The target is the uncharacterized protein slr1840 from Synechocystis sp.

Target sequence: MRQILIAPDSFKGTLSAGEVCQIALDVLAPEFDCVAHPLADGGEGTLEAIANNLDGQWQTVRVQGPLPDQTVDACYLWLPQEETAVIEMARASGLPLVPVGEHNPEIATSYGTGELITHAARRGAKQIQLAIGGSATNDAGLGLLMALGWQFLDSQGQSVGWGGQALGKVAEIIPPVLNAFPQVTVLCDVTNPFYGANGAAQVYAPQKGADPAMVQRLDQGLRHFARVVREFDGFEINFPRAGAAGGMGGGVAWALETKIESGFTAIAKLTQLEQAMAGCDLVITGEGCFDHQSPQGKVVGGVLELAKKINKPAIIVAGQCQLSQTVLPNVLKIFSLVGPDMPLEKALQHPQTALKKRLVQVKQYLIQSQN

Starting binder sequence: SDEVELLARQIGYLAKAIFYIAQYLKKRGDKDAADKLRELAYRIRDLAEKFEETGNPEYLKQVAELVEEVAELIDEILEMAEKTGDPRLAKFAEILAELIEELAERLEK

Predicted complex (target, then binder):
């Protein structure tokens, strides 16, 4: 009997990676030996994908929200066997937590994310996987670092406060008492530098609510902070990926000695995807991709590259993906949820039905291939 | 490895503590002492980066020499604290001593 690894991304906006796996198991498991391995790329659904693969404990903590007068109940995933906490910044400091009319990266703070790190450290975490997508902030991680005990003072010796507006006020940096926090790895897939034309403020602050004048103020704040950091210890903070999450990538890399990894790579390693795939005869992967013009996602691409590396055949199930580059020798077939028998509107309204229909076709294809 | 990364991080954080002390001395007008401390801190951070990138055992020998230099720095800071009566300098020496004790234990294992 063939062993099939079901290793999808979420179909964003419609189905979680776990739901995709469950539908595939329901359709395929009577005839095939299936193993569910739901994945994510460090964005939405990351904690849930990991929780589906590993024995974890959800921790809910009341923390500072993105707005100064806001508190939120934010959760993270504690993995006691791995001595690792997985934290999504967006659950404490994310844009979805802010009402649309109140989006303001000049005041939004990352402080609550630092409070989650502190809580995880007290719980015994030695490692933190920090997913930083979906942030409301442009504060370079100042709020996060303040929650960990860092002080950032203005020229008058007073705290600069929170938000992107604080960056330009920093004159003095006081690090905390040492050894107060676990090793942090940042999960990030963007390559933007800290400041400049392709930097955090110019590229990402508009979607967080910044008008053009605010974008310029935020970029100047990041430039000033970079100069203060250079004067403090010579660290050059304006490197690729440093601009992620409003400068969080650079701020924590500097302050916490972190490394930055792709979200897929970190999740694949943590969940032992390569070992799981090596034990299977075939991989089925997929993603929503209901935008006709979207390129192949990072999870599908990563699964396919790993499958090629270890000589495993693959099948792709996608929403409406135009894969004009299906030249990988190990891809047997691509199934699109949207087609003549399943128009886009119907697939979006009934994604479980659309996916099940295509997985039945996958099953029929696999049965015919055995003969 | 995790142990290489953890050790490199501890060495790097020691450098940050020294940079802060140098910043403090510069504000007090003691430019020569501040410049000496900054130069030592740059060496420390450079070593941490090379060790993290390579895991090369030769960098462990340099780490051991670095620990001895930090111990001498602690003595210098304590002497300054006695001369000036500055309680912050005494506190900085205590923090550095704790850091080098932890680092020395890891180097022996």
């Amino acid at each position: 009997m063939r062993q099939i690894l079901i290793a999808p991304d979420s179909f964003k906006g419609t189905l979680s990676a776990g739901e995709v796996c469950q539908i595939a198991l329901d359709v395929l498991a009577p005839e095939f030996d299936c193993v569910a391995h739901p994945l994510a790329d460090g964005g939405e659904g990351t904690l849930e994908a990991i929780a589906n693969n590993l024995d974890g404990q959800w921790q809910t903590v009341r923390v500072q929200g993105p707005l100064p007068d806001q508190t939120v109940d934010a959760c993270y995933l504690w993995l006691p066997q791995e001595e690792t906490a997985v934290i999504e910044m967006a659950r404490a400091s994310g844009l979805p937590l802010v009402p649309v009319g109140e989006h303001n990266p000049e005041i939004a703070t990352s402080y609550g994310t630092g409070e989650l790190i502190t809580h995880a450290a007290r719980r015994g975490a030695k490692q933190i996987q920090l997913a930083i997508g979906g942030s409301a902030t442009n504060d370079a991680g100042l709020g996060l670092l303040m929650a960990l005990g860092w002080q950032f003072l203005d020229s008058q010796g007073q705290s600069v406060g929170w938000g992107g507006q604080a960056l330009g006020k920093v004159a003095e940096i006081i690090p905390p008492v040492l050894n107060a926090f676990p090793q942090v790895t940042v999960l990030c897939d963007v390559t933007n530098p800290f400041y400049g034309a392709n930097g955090a403020a110019q590229v990402y602050a508009p979607q967080k609510g910044a008008d053009p004048a605010m974008v310029q103020r935020l970029d100047q704040g990041l430039r000033h902070f970079a100069r203060v950091v250079r004067e403090f210890d010579g660290f050059e903070i304006n490197f690729p990926r440093a601009g992620a999450a409003g400068g969080m990538g650079g701020g924590v890399a500097w302050a916490l000695e972190t490394k930055i990894e792709s979200g897929f790579t970190a999740i694949a390693k943590l969940t032992q995807l390569e070992q799981a795939m090596a034990g299977c005869d075939l991989v089925i992967t997929g993603e929503g991709c209901f935008d006709h013009q979207s390129p192949q996602g990072k999870v599908v691409g990563g699964v396919l590259e790993l499958a090629k590396k270890i000589n495993k055949p693959a099948i792709i199930v996608a929403g409406q993906c135009q894969l004009s580059q299906t030249v990988l020798p190990n891809v047997l077939k691509i199934f699109s949820l949207v087609g003549p028998d399943m128009p886009l509107e119907k697939a979006l309204q009934h994604p479980q039905t659309a996916l099940k229909k295509r997985l039945v076709q996958v099953k029929q294809y696999l049965i015919q291939s055995q003969n | 490895s995790d142990e290489v990364e953890l050790l490199a991080r501890q060495i790097g954080y020691l450098a940050k503590a020294i940079f802060y002390i140098a910043q403090y001395l510069k504000k007090r007008g003691d430019k020569d002492a501040a410049d000496k401390l900054r130069e030592l801190a740059y060496r420390i951070r450079d070593l941490a980066e090379k060790f993290e990138e390579t895991g090369n055992p030769e960098y462990l020998k340099q780490v051991a020499e670095l620990v001895e230099e930090v111990a001498e720095l602690i003595d210098e800071i304590l002497e300054m604290a006695e001369k000036t009566g500055d309680p912050r300098l005494a506190k900085f020496a205590e923090i550095l001593a704790e850091l080098i004790e932890e680092l020395a234990e890891r180097l022996e294992k």

All structures, and the effects of every change, are computed predictions rather than measurements.

## Design 1: position 38

Binder Arg38, on helix 2, hydrogen-bonds to the backbone of target Glu231 and Phe232. What does Arg38→Thr do?

Result: Predicted binding is much weaker, so the starting binder remains the parent sequence. Thr38 makes no lasting target contact, probably because it is too short to reach that backbone.

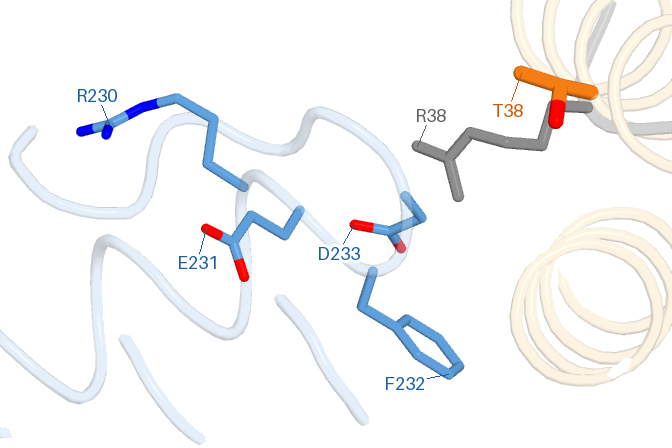
Arg38→Thr near target Glu231 and Phe232, with the old side chain gray, the new one orange and target residues blue. The close-ups each come from a single predicted structure, whose polar contacts are dashed; some don't hold up in repeat predictions, and the text doesn't count them.

## Design 2: position 95

Binder Ile95, on helix 4, has no consistent contact with the target. How does Ile95→Trp fare?

Result: Predicted affinity is essentially unchanged, and the change is dropped. Trp95 rests against target Val177, but contacts lost by binder Arg9 and Lys16 may offset this.

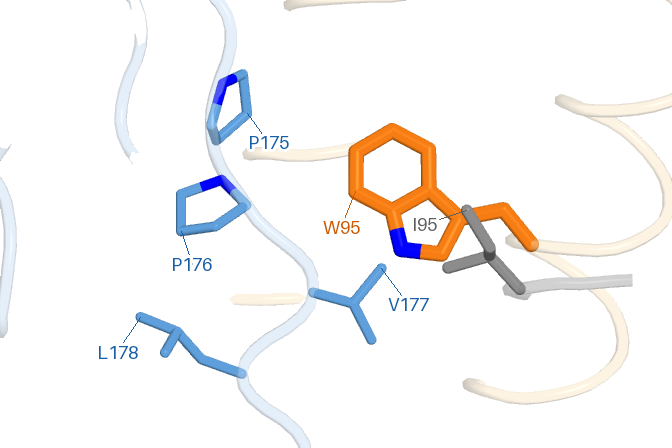
Ile95→Trp beside target Pro175, Pro176, Val177 and Leu178.

## Design 3: position 95

What happens when the same isoleucine becomes polar, with Ile95→Gln?

Result: A large predicted gain makes this the parent sequence. Gln95 meets target Val177, as tryptophan does, but now binder Phe92 and Leu99 join it. The slimmer, flexible side chain may let helix 4 settle against this target loop.

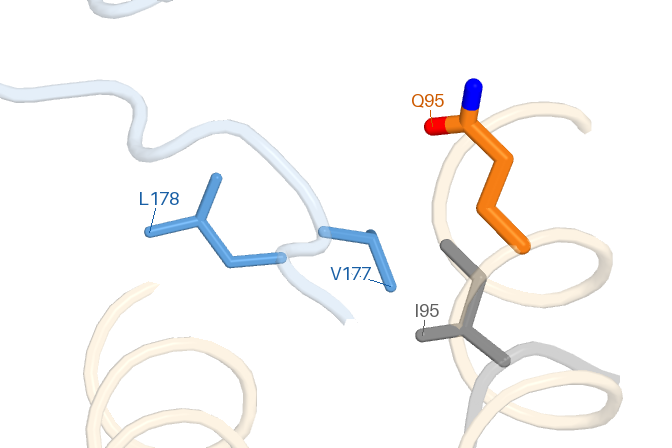
Ile95→Gln beside target Val177 and Leu178.

## Design 4: positions 17 and 23

On binder helix 1, Ala17 grazes target Pro175, while Gln23 brushes target Glu172, Ile173 and Phe232. What follows from Ala17→Phe + Gln23→Phe?

Result: The pair is computed to be roughly neutral and is not kept. Phe17 lies against target Val177 and Phe23 against target Glu172. Binder Phe92 loses Val177, so one contact may simply replace another.

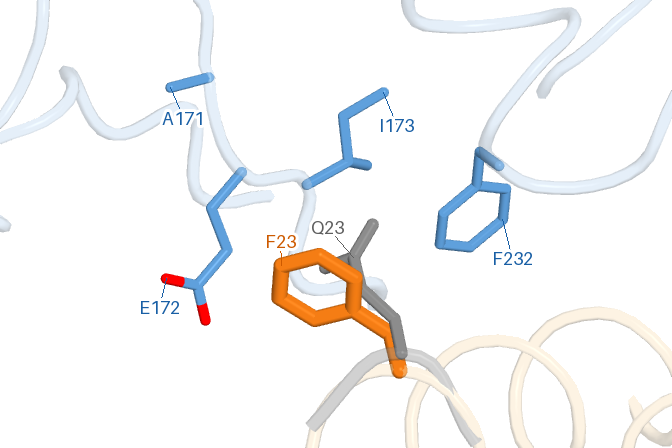
Gln23→Phe near target Glu172, Ile173 and Phe232.

## Design 5: positions 17 and 27

Binder Ala17 hardly reaches target Pro175, and binder Lys27 forms a salt bridge with target Glu172. What is the effect of Ala17→Val + Lys27→Asn?

Result: The changes are expected to reduce affinity, and the parent sequence stands. Val17 only skims target Pro175 through Val177, while Asn27 has no stable partner. Losing the salt bridge with little packing in return is a plausible cause, though neither change is tested alone.

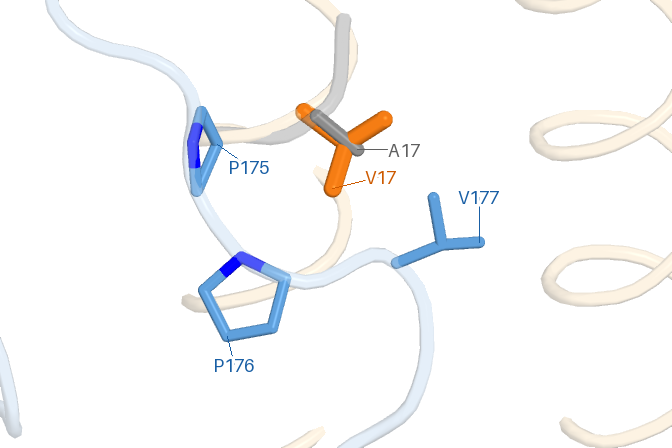
Ala17→Val beside target Pro175, Pro176 and Val177.

## Design 6: positions 17 and 23

Binder Ala17 and Gln23 still make only glancing target contacts. How does Ala17→Leu + Gln23→Arg compare?

Result: Predicted binding is stronger, and both changes enter the parent sequence. Leu17 nestles against target Pro175 and Val177. Arg23 forms a salt bridge and a backbone hydrogen bond with target Glu231 and leans on target Phe232. Nonpolar packing, charge pairing or both could be responsible.

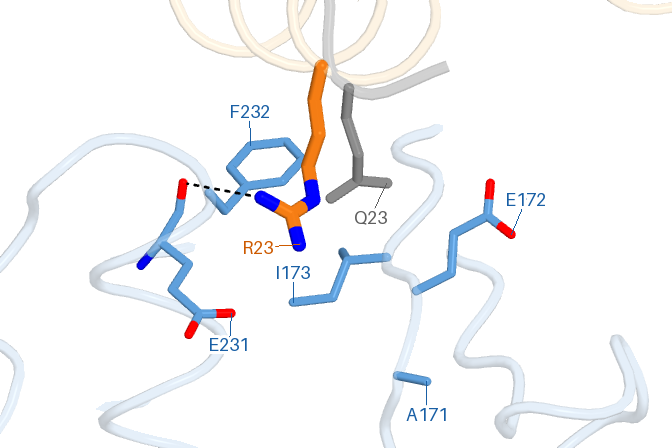
Gln23→Arg near target Glu172, Ile173, Glu231 and Phe232.

## Design 7: position 19

Binder Phe19, on helix 1, lies against target Asp233. What does Phe19→Gln do?

Result: The change is computed to be strongly unfavorable and is discarded. The binder can no longer be placed reliably, so its new contacts are unknown. The flat ring may supply packing that an amide cannot.

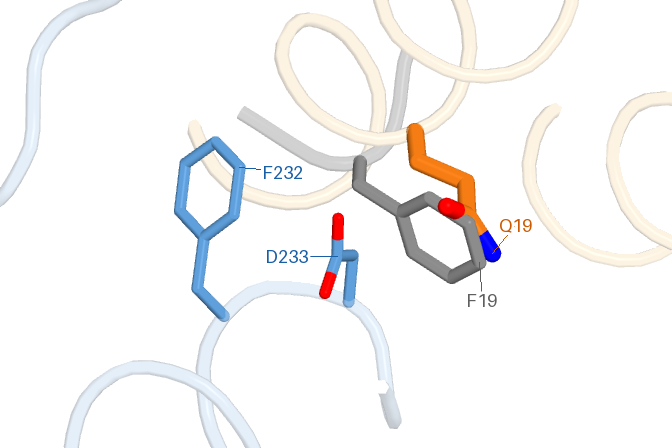
Phe19→Gln with target Phe232 and Asp233.

## Design 8: position 19

What if the ring beside target Asp233 is enlarged, with Phe19→Trp?

Result: This too is a large predicted loss, with no dependable binding geometry, so Phe19 stays. Aromatic character alone seems insufficient, and the site may need phenylalanine's size and shape.

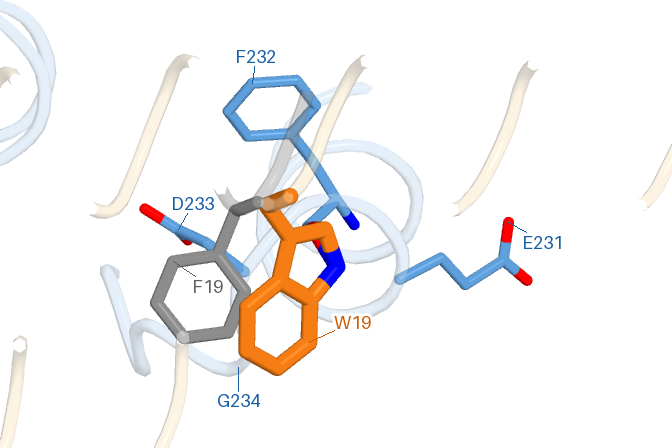
Phe19→Trp with target Glu231, Phe232, Asp233 and Gly234.

## Design 9: positions 13, 16 and 102

Binder Tyr13 touches target Trp150 and Leu178 and hydrogen-bonds to the Pro176 backbone. Binder Lys16 forms salt bridges with target Asp233 and Glu257 and hydrogen-bonds to the Trp254 backbone. Binder Glu102 grazes target Asn179. How does Tyr13→Ile + Lys16→Leu + Glu102→Gln fare?

Result: Expected affinity falls sharply, and none of the changes is kept. The binder's placement is uncertain. Isoleucine and leucine cannot make the original polar bonds, a likely explanation, but the three effects cannot be separated.

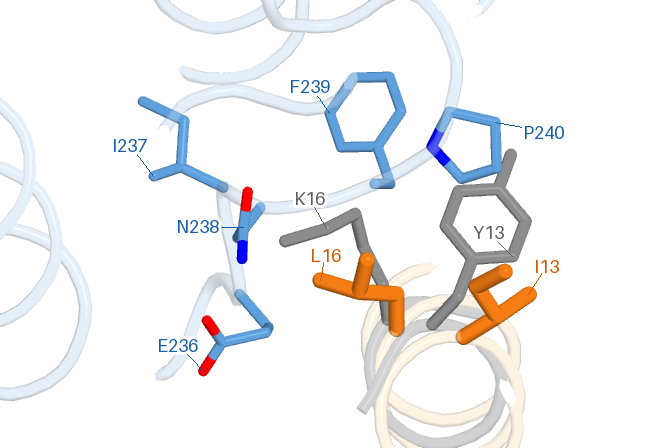
Tyr13→Ile + Lys16→Leu near target Glu236 through Pro240, with the parent overlaid on this design's pose.

## Design 10: position 9

Binder Arg9, on helix 1, runs alongside target Gln183 and Glu257 and hydrogen-bonds to the latter's backbone. What comes of Arg9→Gln?

Result: Modelled binding is far weaker, so Arg9 is retained. No clear bound arrangement emerges. Glutamine may lack the reach and positive charge that suit the surroundings of the acidic Glu257.

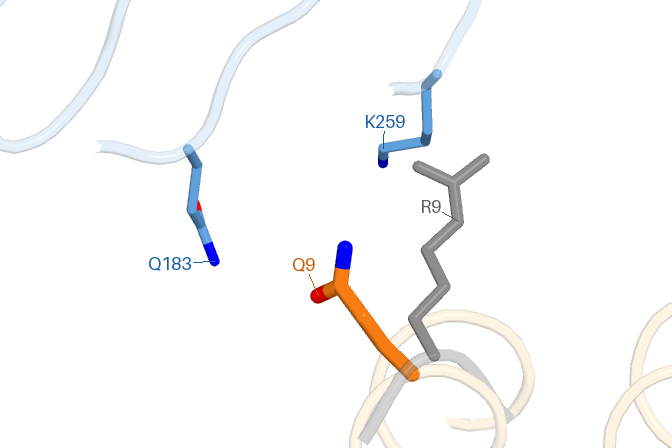
Arg9→Gln near target Gln183 and Lys259, with the parent overlaid on this design's pose.

## Design 11: positions 6, 12 and 99

Binder Leu6 brushes target Phe181 and Gln183, binder Gly12 scarcely meets target Glu257, and binder Leu99 sits against target Val177. What does Leu6→Glu + Gly12→Arg + Leu99→Phe do?

Result: The combination is computed to be favorable and becomes the parent sequence. Arg12 makes a salt bridge and a backbone hydrogen bond with target Glu257, while Phe99 covers target Val177, Leu178 and Asn179. Glu6 only grazes target Gln183, so the other two seem likelier contributors, though none is isolated.

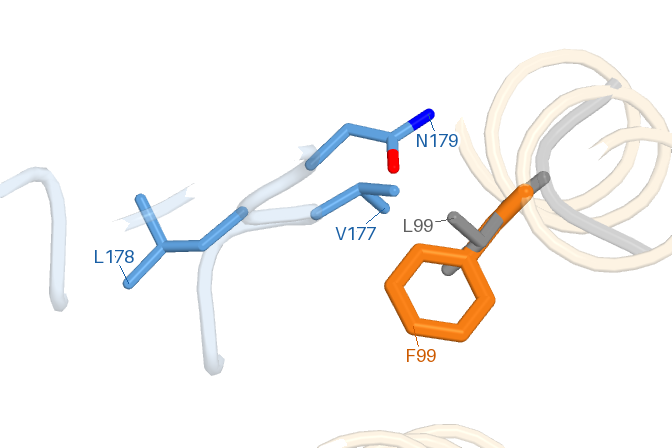
Leu99→Phe beside target Val177, Leu178 and Asn179.

## Design 12: position 20

Binder Tyr20, on helix 1, covers target Ile173, Ile174, Pro175 and Phe232. How does Tyr20→Trp compare?

Result: Predicted binding holds about level, and Tyr20 stays. Trp20 covers much the same nonpolar patch and hydrogen-bonds to the target's Ile173 backbone, while binder Arg12 loses its bond to the target backbone. Either ring appears to fit.

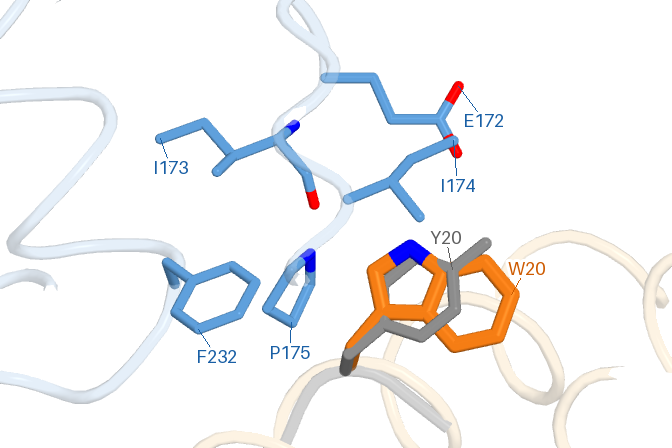
Tyr20→Trp near target Ile173, Ile174, Pro175 and Phe232.

## Design 13: positions 6 and 16

Binder Glu6 skims target Gln183. Binder Lys16 sits among target Trp150, Phe232 and Trp254, pairing with Asp233 and Glu257. What is the effect of Glu6→His + Lys16→Glu?

Result: A large predicted loss leaves the parent sequence as it is. The binding position is unresolved. Repulsion between Glu16 and the two target acids is the probable cause, although His6 may contribute.

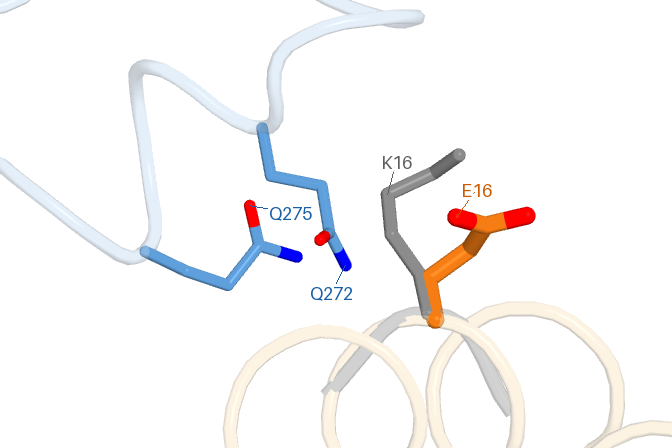
Lys16→Glu near target Gln272 and Gln275, with the parent overlaid on this design's pose.

## Design 14: positions 12, 13 and 99

Binder Arg12 pairs with target Glu257, binder Tyr13 contacts target Trp150, Pro176, Leu178 and Glu257, and binder Phe99 spans target Val177 through Asn179. What follows from Arg12→Gly + Tyr13→Thr + Phe99→Leu?

Result: These changes are expected to reduce affinity greatly and are dropped. No trustworthy placement is found. Earlier parent sequences dock with Gly12 and Leu99, which casts suspicion on the loss of Tyr13 without proving it responsible.

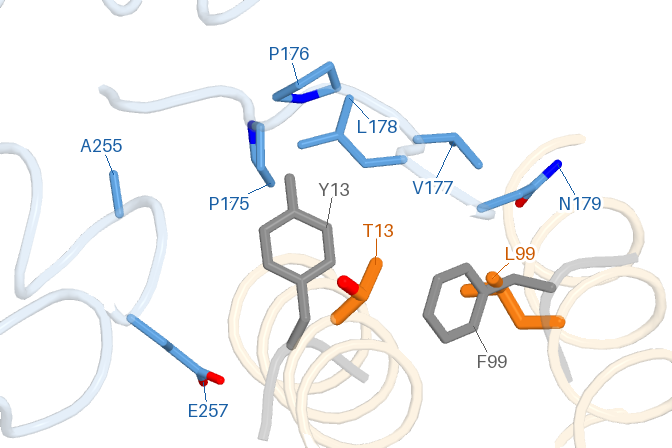
Tyr13→Thr + Phe99→Leu with target Pro175 through Asn179, Ala255 and Glu257.

## What the predictions favor

Design 11 is the best overall, with far stronger predicted binding than the start. It carries Leu6→Glu + Gly12→Arg + Ala17→Leu + Gln23→Arg + Ile95→Gln + Leu99→Phe.

Final binder sequence: SDEVEELARQIRYLAKLIFYIARYLKKRGDKDAADKLRELAYRIRDLAEKFEETGNPEYLKQVAELVEEVAELIDEILEMAEKTGDPRLAKFAEQLAEFIEELAERLEK

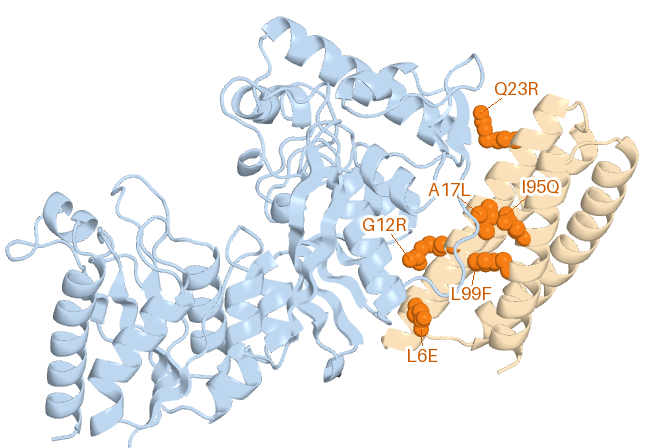
The final complex, with the target pale blue, the binder pale orange and side chains that differ from the start as orange spheres.

The predictions favor long, positive binder side chains facing target Glu231, Asp233, Glu257 and the nearby backbone: Arg9, Lys16 and Arg38, supported by Arg12, Arg23 and Arg45. Helix 1 also supplies rings, with tyrosine at 13, phenylalanine at 19, and tyrosine or tryptophan at 20. Around target Val177, the preferred binder residues are Gln95 and the nonpolar Leu17, Phe92 and Phe99, although the evidence for 17 and 99 comes from combined changes and 92 is never varied.

The changes to avoid are shortening binder Arg9 or Arg38, replacing Phe19 with glutamine or tryptophan, and probably removing the ring at 13 or the positive charge at 16. Extra aromatic bulk can add contacts without improving predicted affinity.